The target is a single-stranded DNA-binding protein from Pedobacter.

Target sequence: MKNVINKVTLTGNAGTEVQIKNFTEKQKLARVSLAVNEYYKNIKGEPVKRTHWFQLVFWNEHADRALDTIKKGTRLTIEGRLQSLNYETKKGLKRQVTEIVVQTMQAINN

Starting minibinder sequence: MKMKEIRELAEEIFGPLGIRFTATRLSKDYVSVVIRSEEGVIVRMTVDATDREIARQQLYQILSVAQILEN

Folding the sequences together gives this model.
Amino acid sequence: MKNVINKVTLTGNAGTEVQIKNFTEKQKLARVSLAVNEYYKNIKGEPVKRTHWFQLVFWNEHADRALDTIKKGTRLTIEGRLQSLNYETKKGLKRQVTEIVVQTMQAINN
Amino acid sequence: MKMKEIRELAEEIFGPLGIRFTATRLSKDYVSVVIRSEEGVIVRMTVDATDREIARQQLYQILSVAQILEN
Repeated sequence: MKNVINKVTLTGNAGTEVQIKNFTEKQKLARVSLAVNEYYKNIKGEPVKRTHWFQLVFWNEHADRALDTIKKGTRLTIEGRLQSLNYETKKGLKRQVTEIVVQTMQAINN
Repeated sequence: MKMKEIRELAEEIFGPLGIRFTATRLSKDYVSVVIRSEEGVIVRMTVDATDREIARQQLYQILSVAQILEN
């Protein structure tokens, strides 16, 4: 039942302010985009930087902490789980989106 | 959770907003939940039906995505 491994750890910078949704007093959700930079050399040996964007989801007390500690640009390390869902837009465009449900976070705020 | 319990929870969350949903048992532990907005947005997620509060959280996640897509 719970013998599946689903764990991701990433370090990057917040790309947005925290977007919060309050459903009830006990159910709230914060979303933050995370920019993760990857540095490598291309086939010609030239250095390149590629930025990978991930959507972070923080539930409840994690959402409160995210709101208190994360600003656009904040450097953070997160640990969480991948979660996907499928959607279809009004025009019939079908997509699968994957979000990271954050379990732990460490932010560098000076 | 039994299907009646999942549908009651989904109705509590989606009903006040006029959002229609269907729920289909996939296994002992998992239920597929699909919502359809009046604007034609469809969101589908597999819900963990082994814990009521986990299921509630996932149903709200479905709702949050639908609201983003309508904006």

All structures and binding outcomes described here are computed predictions, not measurements.

What happens when the starting binder, which serves as the first parent sequence, receives p.Tyr60Asp and p.Val65Ser in helix 2?

Result: The predicted effect is strongly negative, and neither swap is kept. In the parent sequence, Tyr60 rests against the target's Phe23, Gln27 and Trp59, and Val65 against its Leu85. The variant cannot be placed reliably on the target, so its contacts are unknown. Small polar side chains probably cover these largely hydrophobic surfaces poorly.

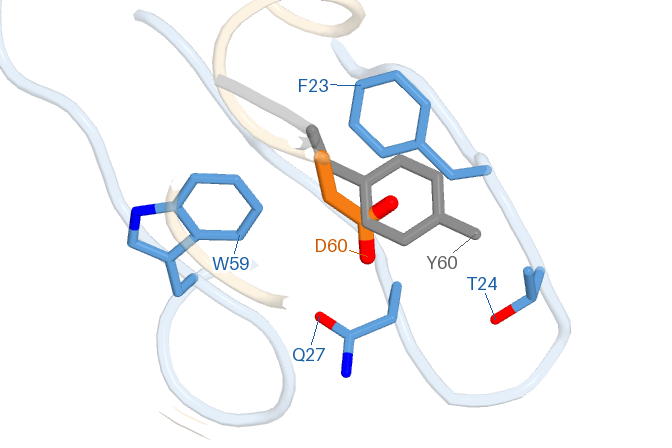
The p.Tyr60Asp variant overlaid on the parent's pose, with the old side chain gray, the new one orange and target Phe23, Thr24, Gln27 and Trp59 blue. Only one of the repeated predictions is pictured each time, with dashes for its possible hydrogen bonds; only those that persist from model to model count as bonds in the text.

How does the binder fare with p.Glu39Met in a loop and p.Tyr60Phe in helix 2?

Result: The pair is predicted to be neutral, so the parent sequence stays. Met39 leans on target Lys90, which Glu39 only grazes. Phe60 meets target Phe23, Gln27 and Trp59 just as tyrosine does, suggesting that the hydroxyl group is dispensable.

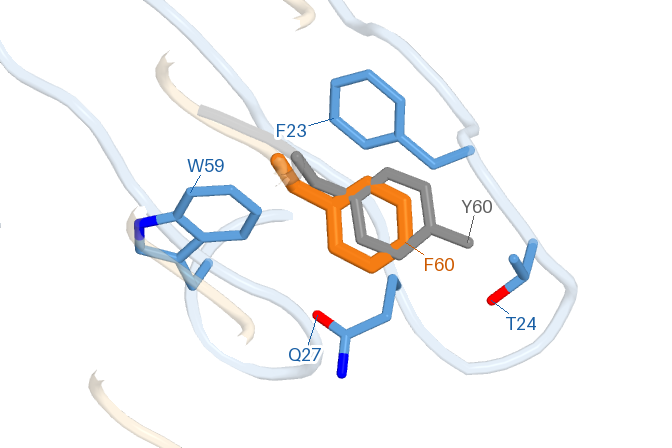
The p.Tyr60Phe swap beside target Phe23, Thr24, Gln27 and Trp59.

What follows from combining p.Gln58Phe and p.Leu63Met, both in helix 2?

Result: This variant is predicted to destabilize the complex and is set aside. Beforehand, Gln58 lightly brushes target Gln83, while Leu63 lies against target Phe23. No dependable pose emerges afterward, so contacts cannot show whether the bulky ring or the more flexible methionine is responsible.

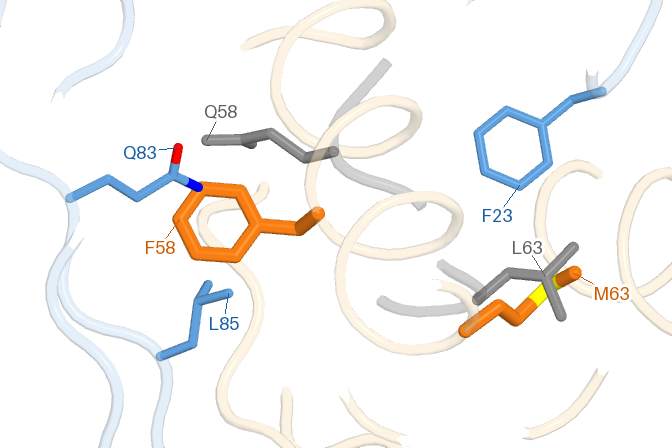
The p.Gln58Phe and p.Leu63Met swaps with target Phe23, Gln83 and Leu85.

What does p.Val65Met do on its own in helix 2?

Result: It is predicted to be beneficial, and the variant becomes the parent sequence. Valine contacts target Leu85, whereas methionine reaches both Leu85 and Tyr87. Binder Gln58 also gains a hydrogen bond to target Gln83. A longer, flexible nonpolar side chain probably fills space that the short, branched valine leaves open.

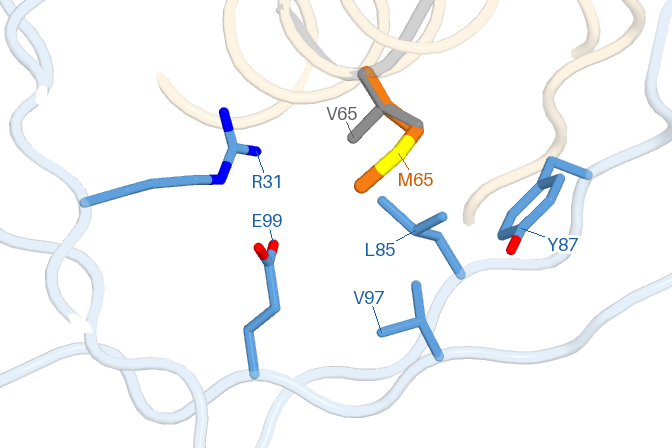
The p.Val65Met swap among target Arg31, Leu85, Tyr87, Val97 and Glu99.

What is the effect of p.Ile42Thr and p.Arg44Ser in strand 3, together with p.Tyr60Leu in helix 2?

Result: The predicted effect is positive, and all three swaps are carried forward. Binder positions 42 and 44 keep their backbone hydrogen bonds to target Glu88 and Asn86, respectively, but stop packing against them. Leu60 retains tyrosine's target partners, Phe23, Gln27 and Trp59, so an aromatic ring appears unnecessary.

Packing also disappears between binder Val41 and target Lys90, binder Gln61 and target Trp59, and binder Met65 and target Tyr87. These losses do not explain the gain, and no single swap can take the credit.

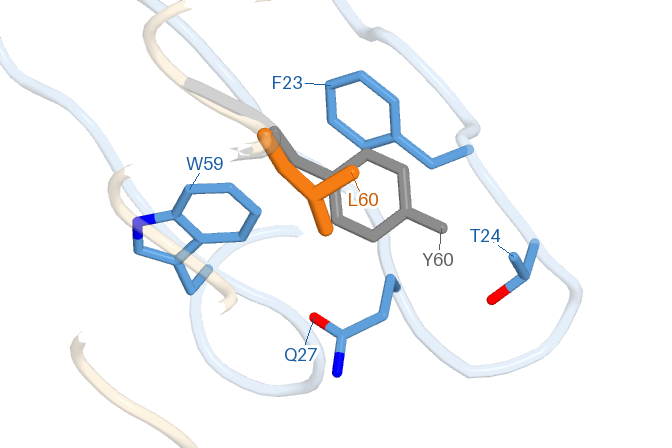
The p.Tyr60Leu swap next to target Phe23, Thr24, Gln27 and Trp59.

How does the complex respond to p.Val43Lys in the binder's strand 3?

Result: The swap is predicted to be severely damaging and is dropped. Val43 only skims target Leu85, Asn86 and Tyr87. In the variant, both Lys43 and binder Val41 press against target Tyr87. Placing a charge by this hydrophobic patch may cost more, through lost hydration, than the added packing returns.

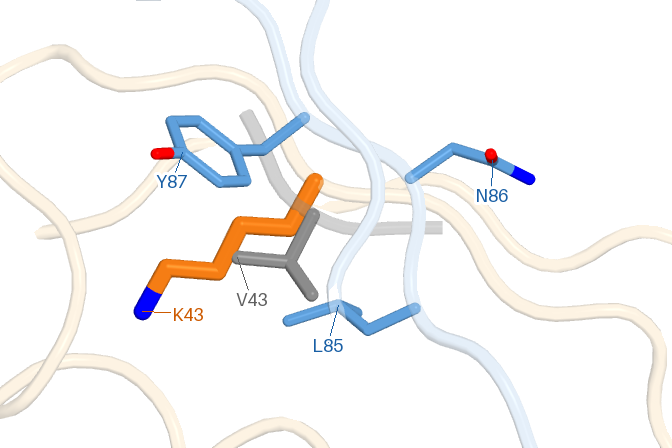
The p.Val43Lys swap with target Leu85, Asn86 and Tyr87.

What if helix 2 takes p.Glu53Asp, p.Arg56Lys and p.Gln67Leu at once?

Result: The set is predicted to be tolerated, with no gain, and is not adopted. Position 53 loses its faint contact with target Gln27, while position 56 keeps one. Leu67 cannot make glutamine's hydrogen bond to target Lys21, and binder Ser64 stops packing against target Phe23. These contacts seem to matter little in this setting.

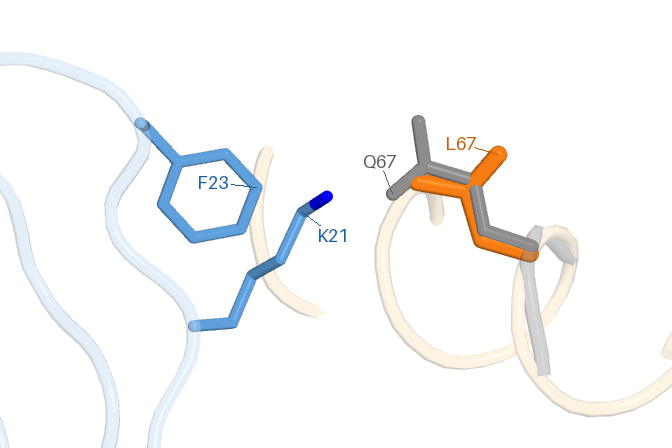
The p.Gln67Leu swap near target Lys21 and Phe23.

Where do p.Ser44Ala in strand 3 and p.Leu63Tyr in helix 2 leave the design?

Result: Together they are predicted to be deleterious, so the parent sequence stands. Ala44 preserves the backbone hydrogen bond to target Asn86, and Tyr63 sits against target Phe23 as leucine does. With the partners unchanged, the contacts do not account for the decline.

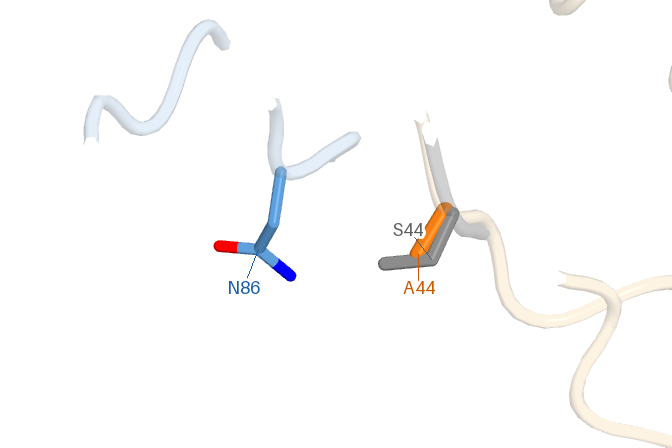
The p.Ser44Ala swap opposite target Asn86.

What comes of p.Asp48Tyr in strand 3 with p.Ile54Gln in helix 2?

Result: The predicted effect is negligible, and neither swap is retained. Position 48 has no consistent target contact with either side chain, and Gln54 gives up only isoleucine's marginal touch on target Arg81. Both sites appear peripheral in this parent sequence.

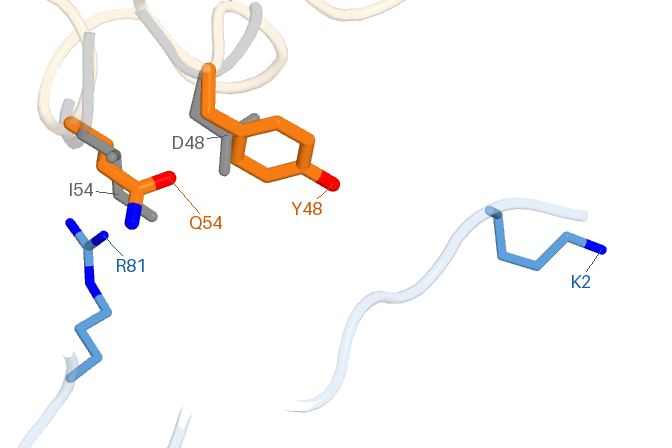
The p.Asp48Tyr and p.Ile54Gln swaps with target Lys2 and Arg81.

How does a variant with p.Glu39Gln in a loop and p.Leu60Asp in helix 2 compare?

Result: It is predicted to destabilize the complex and is discarded. Position 39 still just grazes target Lys90. Asp60 stays against target Phe23 and Trp59 and forms a hydrogen bond to Gln27 in place of leucine's packing. The likelier cause is a carboxylate beside aromatic rings, which would fit the earlier variant containing Asp60, although neither tests it alone.

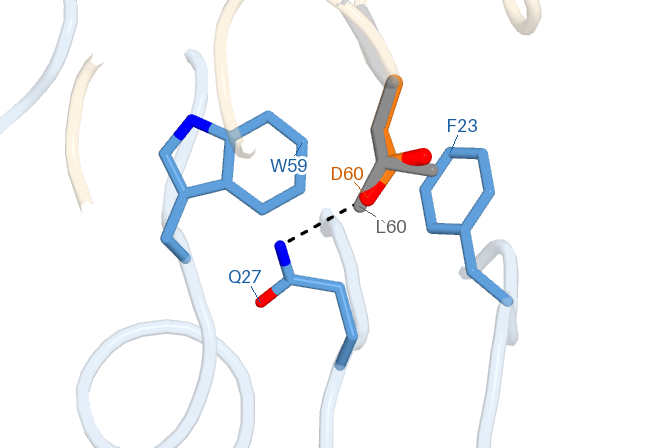
The p.Leu60Asp swap among target Phe23, Gln27 and Trp59.

What happens when strand 3 carries p.Val41Asn and p.Met45Trp?

Result: The pair is predicted to be highly deleterious and goes no further. In the parent sequence, Val41 lies at the fringe of target Glu88 and Lys90, and Met45 rests on target Leu85. The variant has no trustworthy pose. Tryptophan may be too large for position 45, but Asn41 could also contribute.

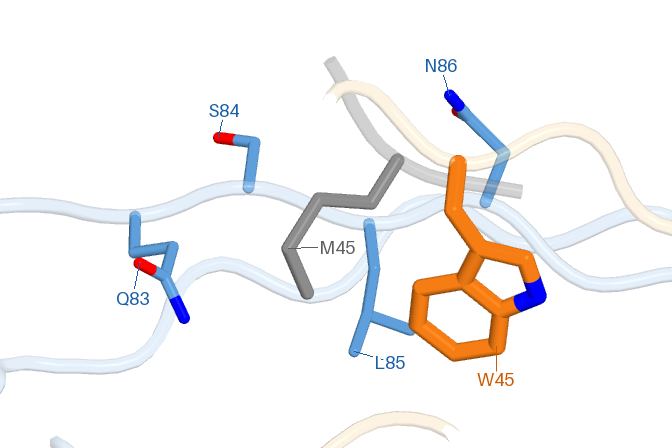
The p.Met45Trp variant overlaid on the parent's pose, with target Gln83, Ser84, Leu85 and Asn86.

What does the single swap p.Thr42Phe do in strand 3?

Result: Its predicted effect is negative, so Thr42 remains. The backbone hydrogen bond to target Glu88 survives, and binder Val41 and Met65 regain packing with target Lys90 and Tyr87, respectively. The contacts therefore offer no explanation. One possibility is that β-branched residues, such as threonine and the original isoleucine, support this strand better.

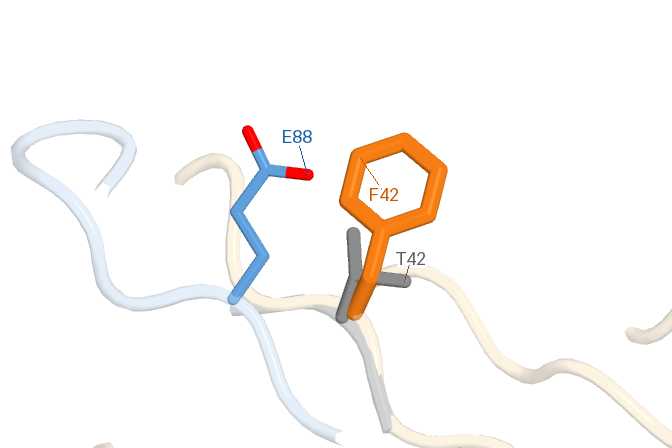
The p.Thr42Phe swap opposite target Glu88.

How do p.Met45Phe in strand 3 and p.Gln57Leu in helix 2 affect the complex?

Result: They are predicted to destabilize it greatly, and both are rejected. Phe45 spreads from target Leu85 onto Gln83 and Ser84, while Leu57 keeps glutamine's contact with target Trp59. Binder Val43 and Gln61 add packing against target Tyr87 and Trp59, respectively, so lost contact is not the explanation. A rigid ring at 45 may crowd the interface, or position 57 may need its polar amide.

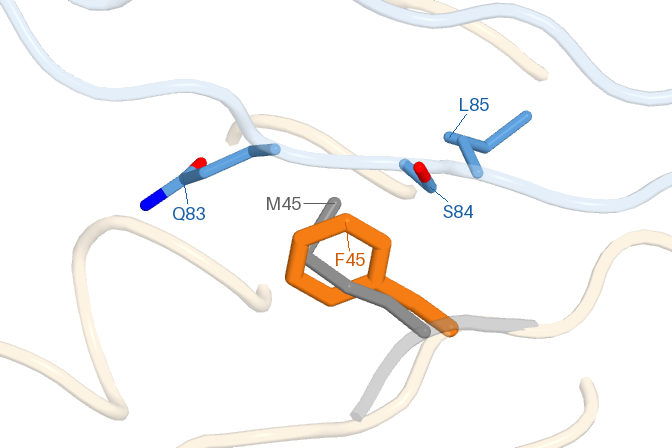
The p.Met45Phe swap beside target Gln83, Ser84 and Leu85.

What about p.Glu39Tyr in a loop alongside p.Gln57Val in helix 2?

Result: The variant is predicted to be damaging and is not kept. Tyr39, like glutamate, scarcely reaches target Lys90. Val57 maintains the contact with target Trp59, which binder Gln61 now touches too. The contacts give no clear cause, though a second decline on replacing Gln57 hints that glutamine suits this site.

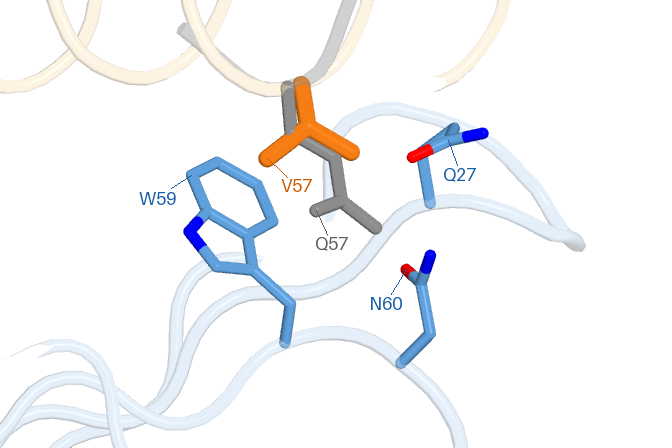
The p.Gln57Val swap with target Gln27, Trp59 and Asn60.

What is the effect of p.Glu53Asp in helix 2 when made alone?

Result: It is predicted to be neutral, leaving the parent sequence as it is. The shorter side chain keeps its negative charge but loses a glancing contact with target Gln27, which apparently contributes little.

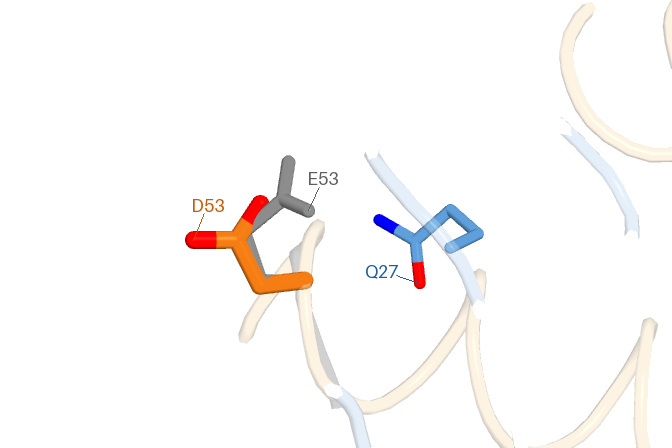
The p.Glu53Asp swap and target Gln27.

How does the binder fare with p.Arg56Met and p.Ile62Met in helix 2?

Result: The pair is predicted to stabilize the complex, and both swaps enter the parent sequence. Met56 settles against target Gln27, which arginine only brushes, and binder Gln57 gains a hydrogen bond to that same residue. Position 62 has no persistent target contact before or after. A closer fit around target Gln27 is a plausible reason, but the two swaps are not tested separately.

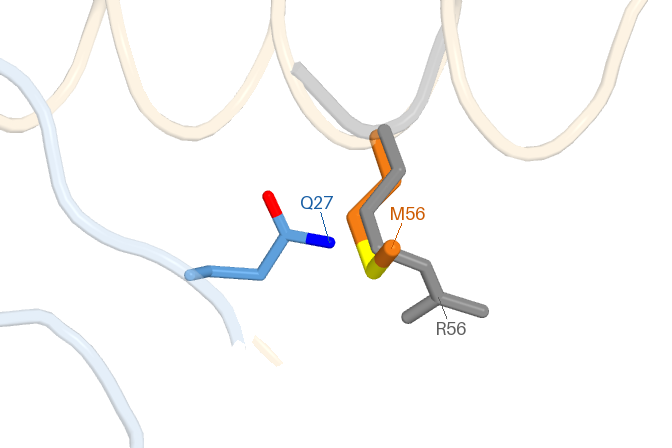
The p.Arg56Met swap beside target Gln27.

What follows from p.Val43Phe in strand 3 with p.Ile54Thr in helix 2?

Result: This variant is predicted to be advantageous and takes over as the parent sequence. Phe43 lies against target Leu85 and Tyr87, which valine hardly reaches, while position 54 makes no steady contact in either form. Binder Val41 now meets target Tyr87, and target Gln83 gains a hydrogen bond from binder Gln58 and packing from binder Gln61. Binder Leu63 loses its packing with target Phe23.

Since lysine at 43 also reaches Tyr87 yet fares badly, this patch probably rewards nonpolar bulk rather than reach alone. A contribution from Thr54 cannot be excluded.

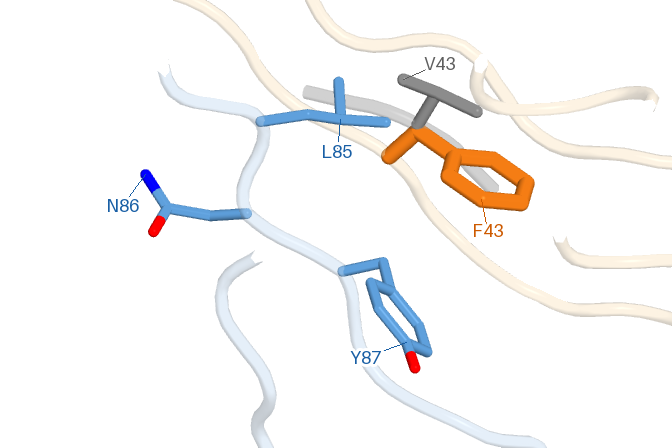
The p.Val43Phe swap with target Leu85, Asn86 and Tyr87.

What happens with the adjacent helix 2 swaps p.Ser64Asn and p.Met65Leu?

Result: The predicted effect is negative, and neither is carried forward. Asn64 stays against target Phe23 and adds Leu29, but trades serine's hydrogen bond to target Arg31 for one to Lys21. Leu65 keeps target Leu85 and Glu99 but no longer reaches Val97. Either the changed hydrogen bond or leucine's shorter reach could be responsible.

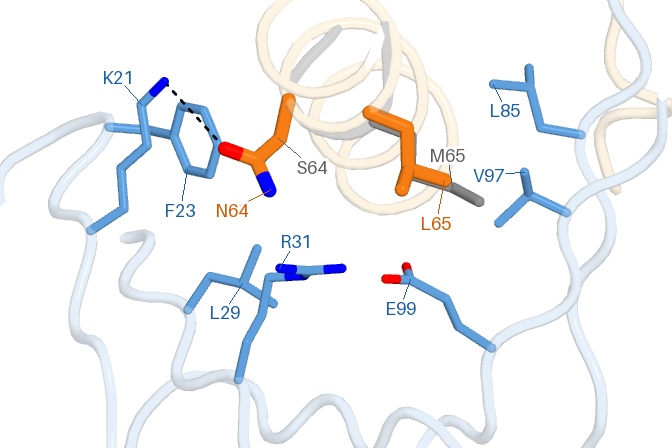
The p.Met65Leu and p.Ser64Asn swaps among target Lys21, Phe23, Leu29, Arg31, Leu85, Val97 and Glu99.

How does p.Ser44Asn in strand 3 change the prediction?

Result: The swap is predicted to be tolerated without improvement, so Ser44 stays. The backbone hydrogen bond to target Asn86 persists, as expected for a bond that involves no side chain, and binder Val41 picks up a contact with target Thr89 to no evident effect.

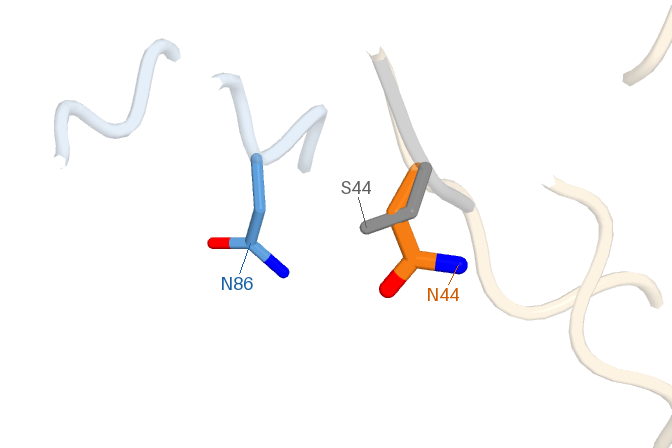
The p.Ser44Asn swap opposite target Asn86.

The best design overall carries p.Ile42Thr, p.Val43Phe, p.Arg44Ser, p.Ile54Thr, p.Arg56Met, p.Tyr60Leu, p.Ile62Met and p.Val65Met. Relative to the start, the predicted effect is strongly positive, and the interface is modelled with confidence.

Final sequence: MKMKEIRELAEEIFGPLGIRFTATRLSKDYVSVVIRSEEGVTFSMTVDATDRETAMQQLLQMLSMAQILEN

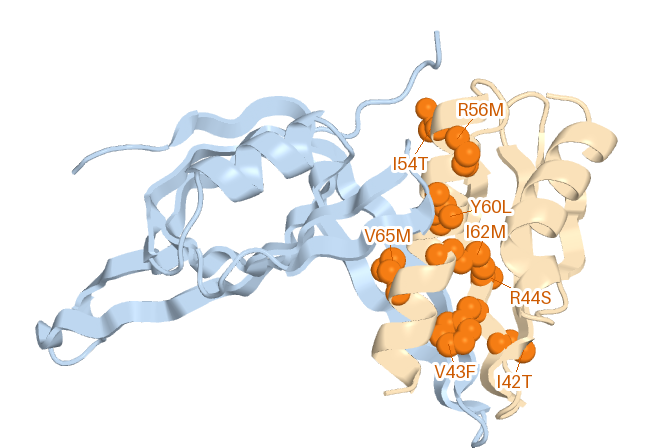
The whole final complex, with the target pale blue, the binder pale orange and the side chains that differ from the start as orange spheres.

For this target, the predictions favor a binder strand paired through the backbones of positions 42 and 44 with target Glu88 and Asn86. Threonine suits 42, and serine or asparagine suits 44. Beside this pairing, they favor nonpolar cover for target Leu85, Tyr87 and Val97, supplied by the binder's aromatic Phe43 and flexible Met45 and Met65, with support from Val41, Met62 and Leu69.

Around target Phe23, Gln27 and Trp59, the predictions favor a hydrophobic residue such as leucine at binder position 60, accompanied by Met56 and Gln57. Polar contacts complete the final model: binder Gln58, Gln61, Ser64 and Gln67 form hydrogen bonds to target Gln83, Glu99, Arg31 and Lys21, respectively, and binder Asp48 and Thr50 engage target Lys2.

The clearest things to avoid in the binder are lysine at 43 and phenylalanine at 42, each tested alone. Combined swaps also argue, less directly, against aspartate at 60, aromatic rings at 45, aliphatic replacements for Gln57, and methionine or tyrosine at 63. Added contact does not by itself improve predicted binding, which seems to depend on side chains whose size and polarity match the surface they cover.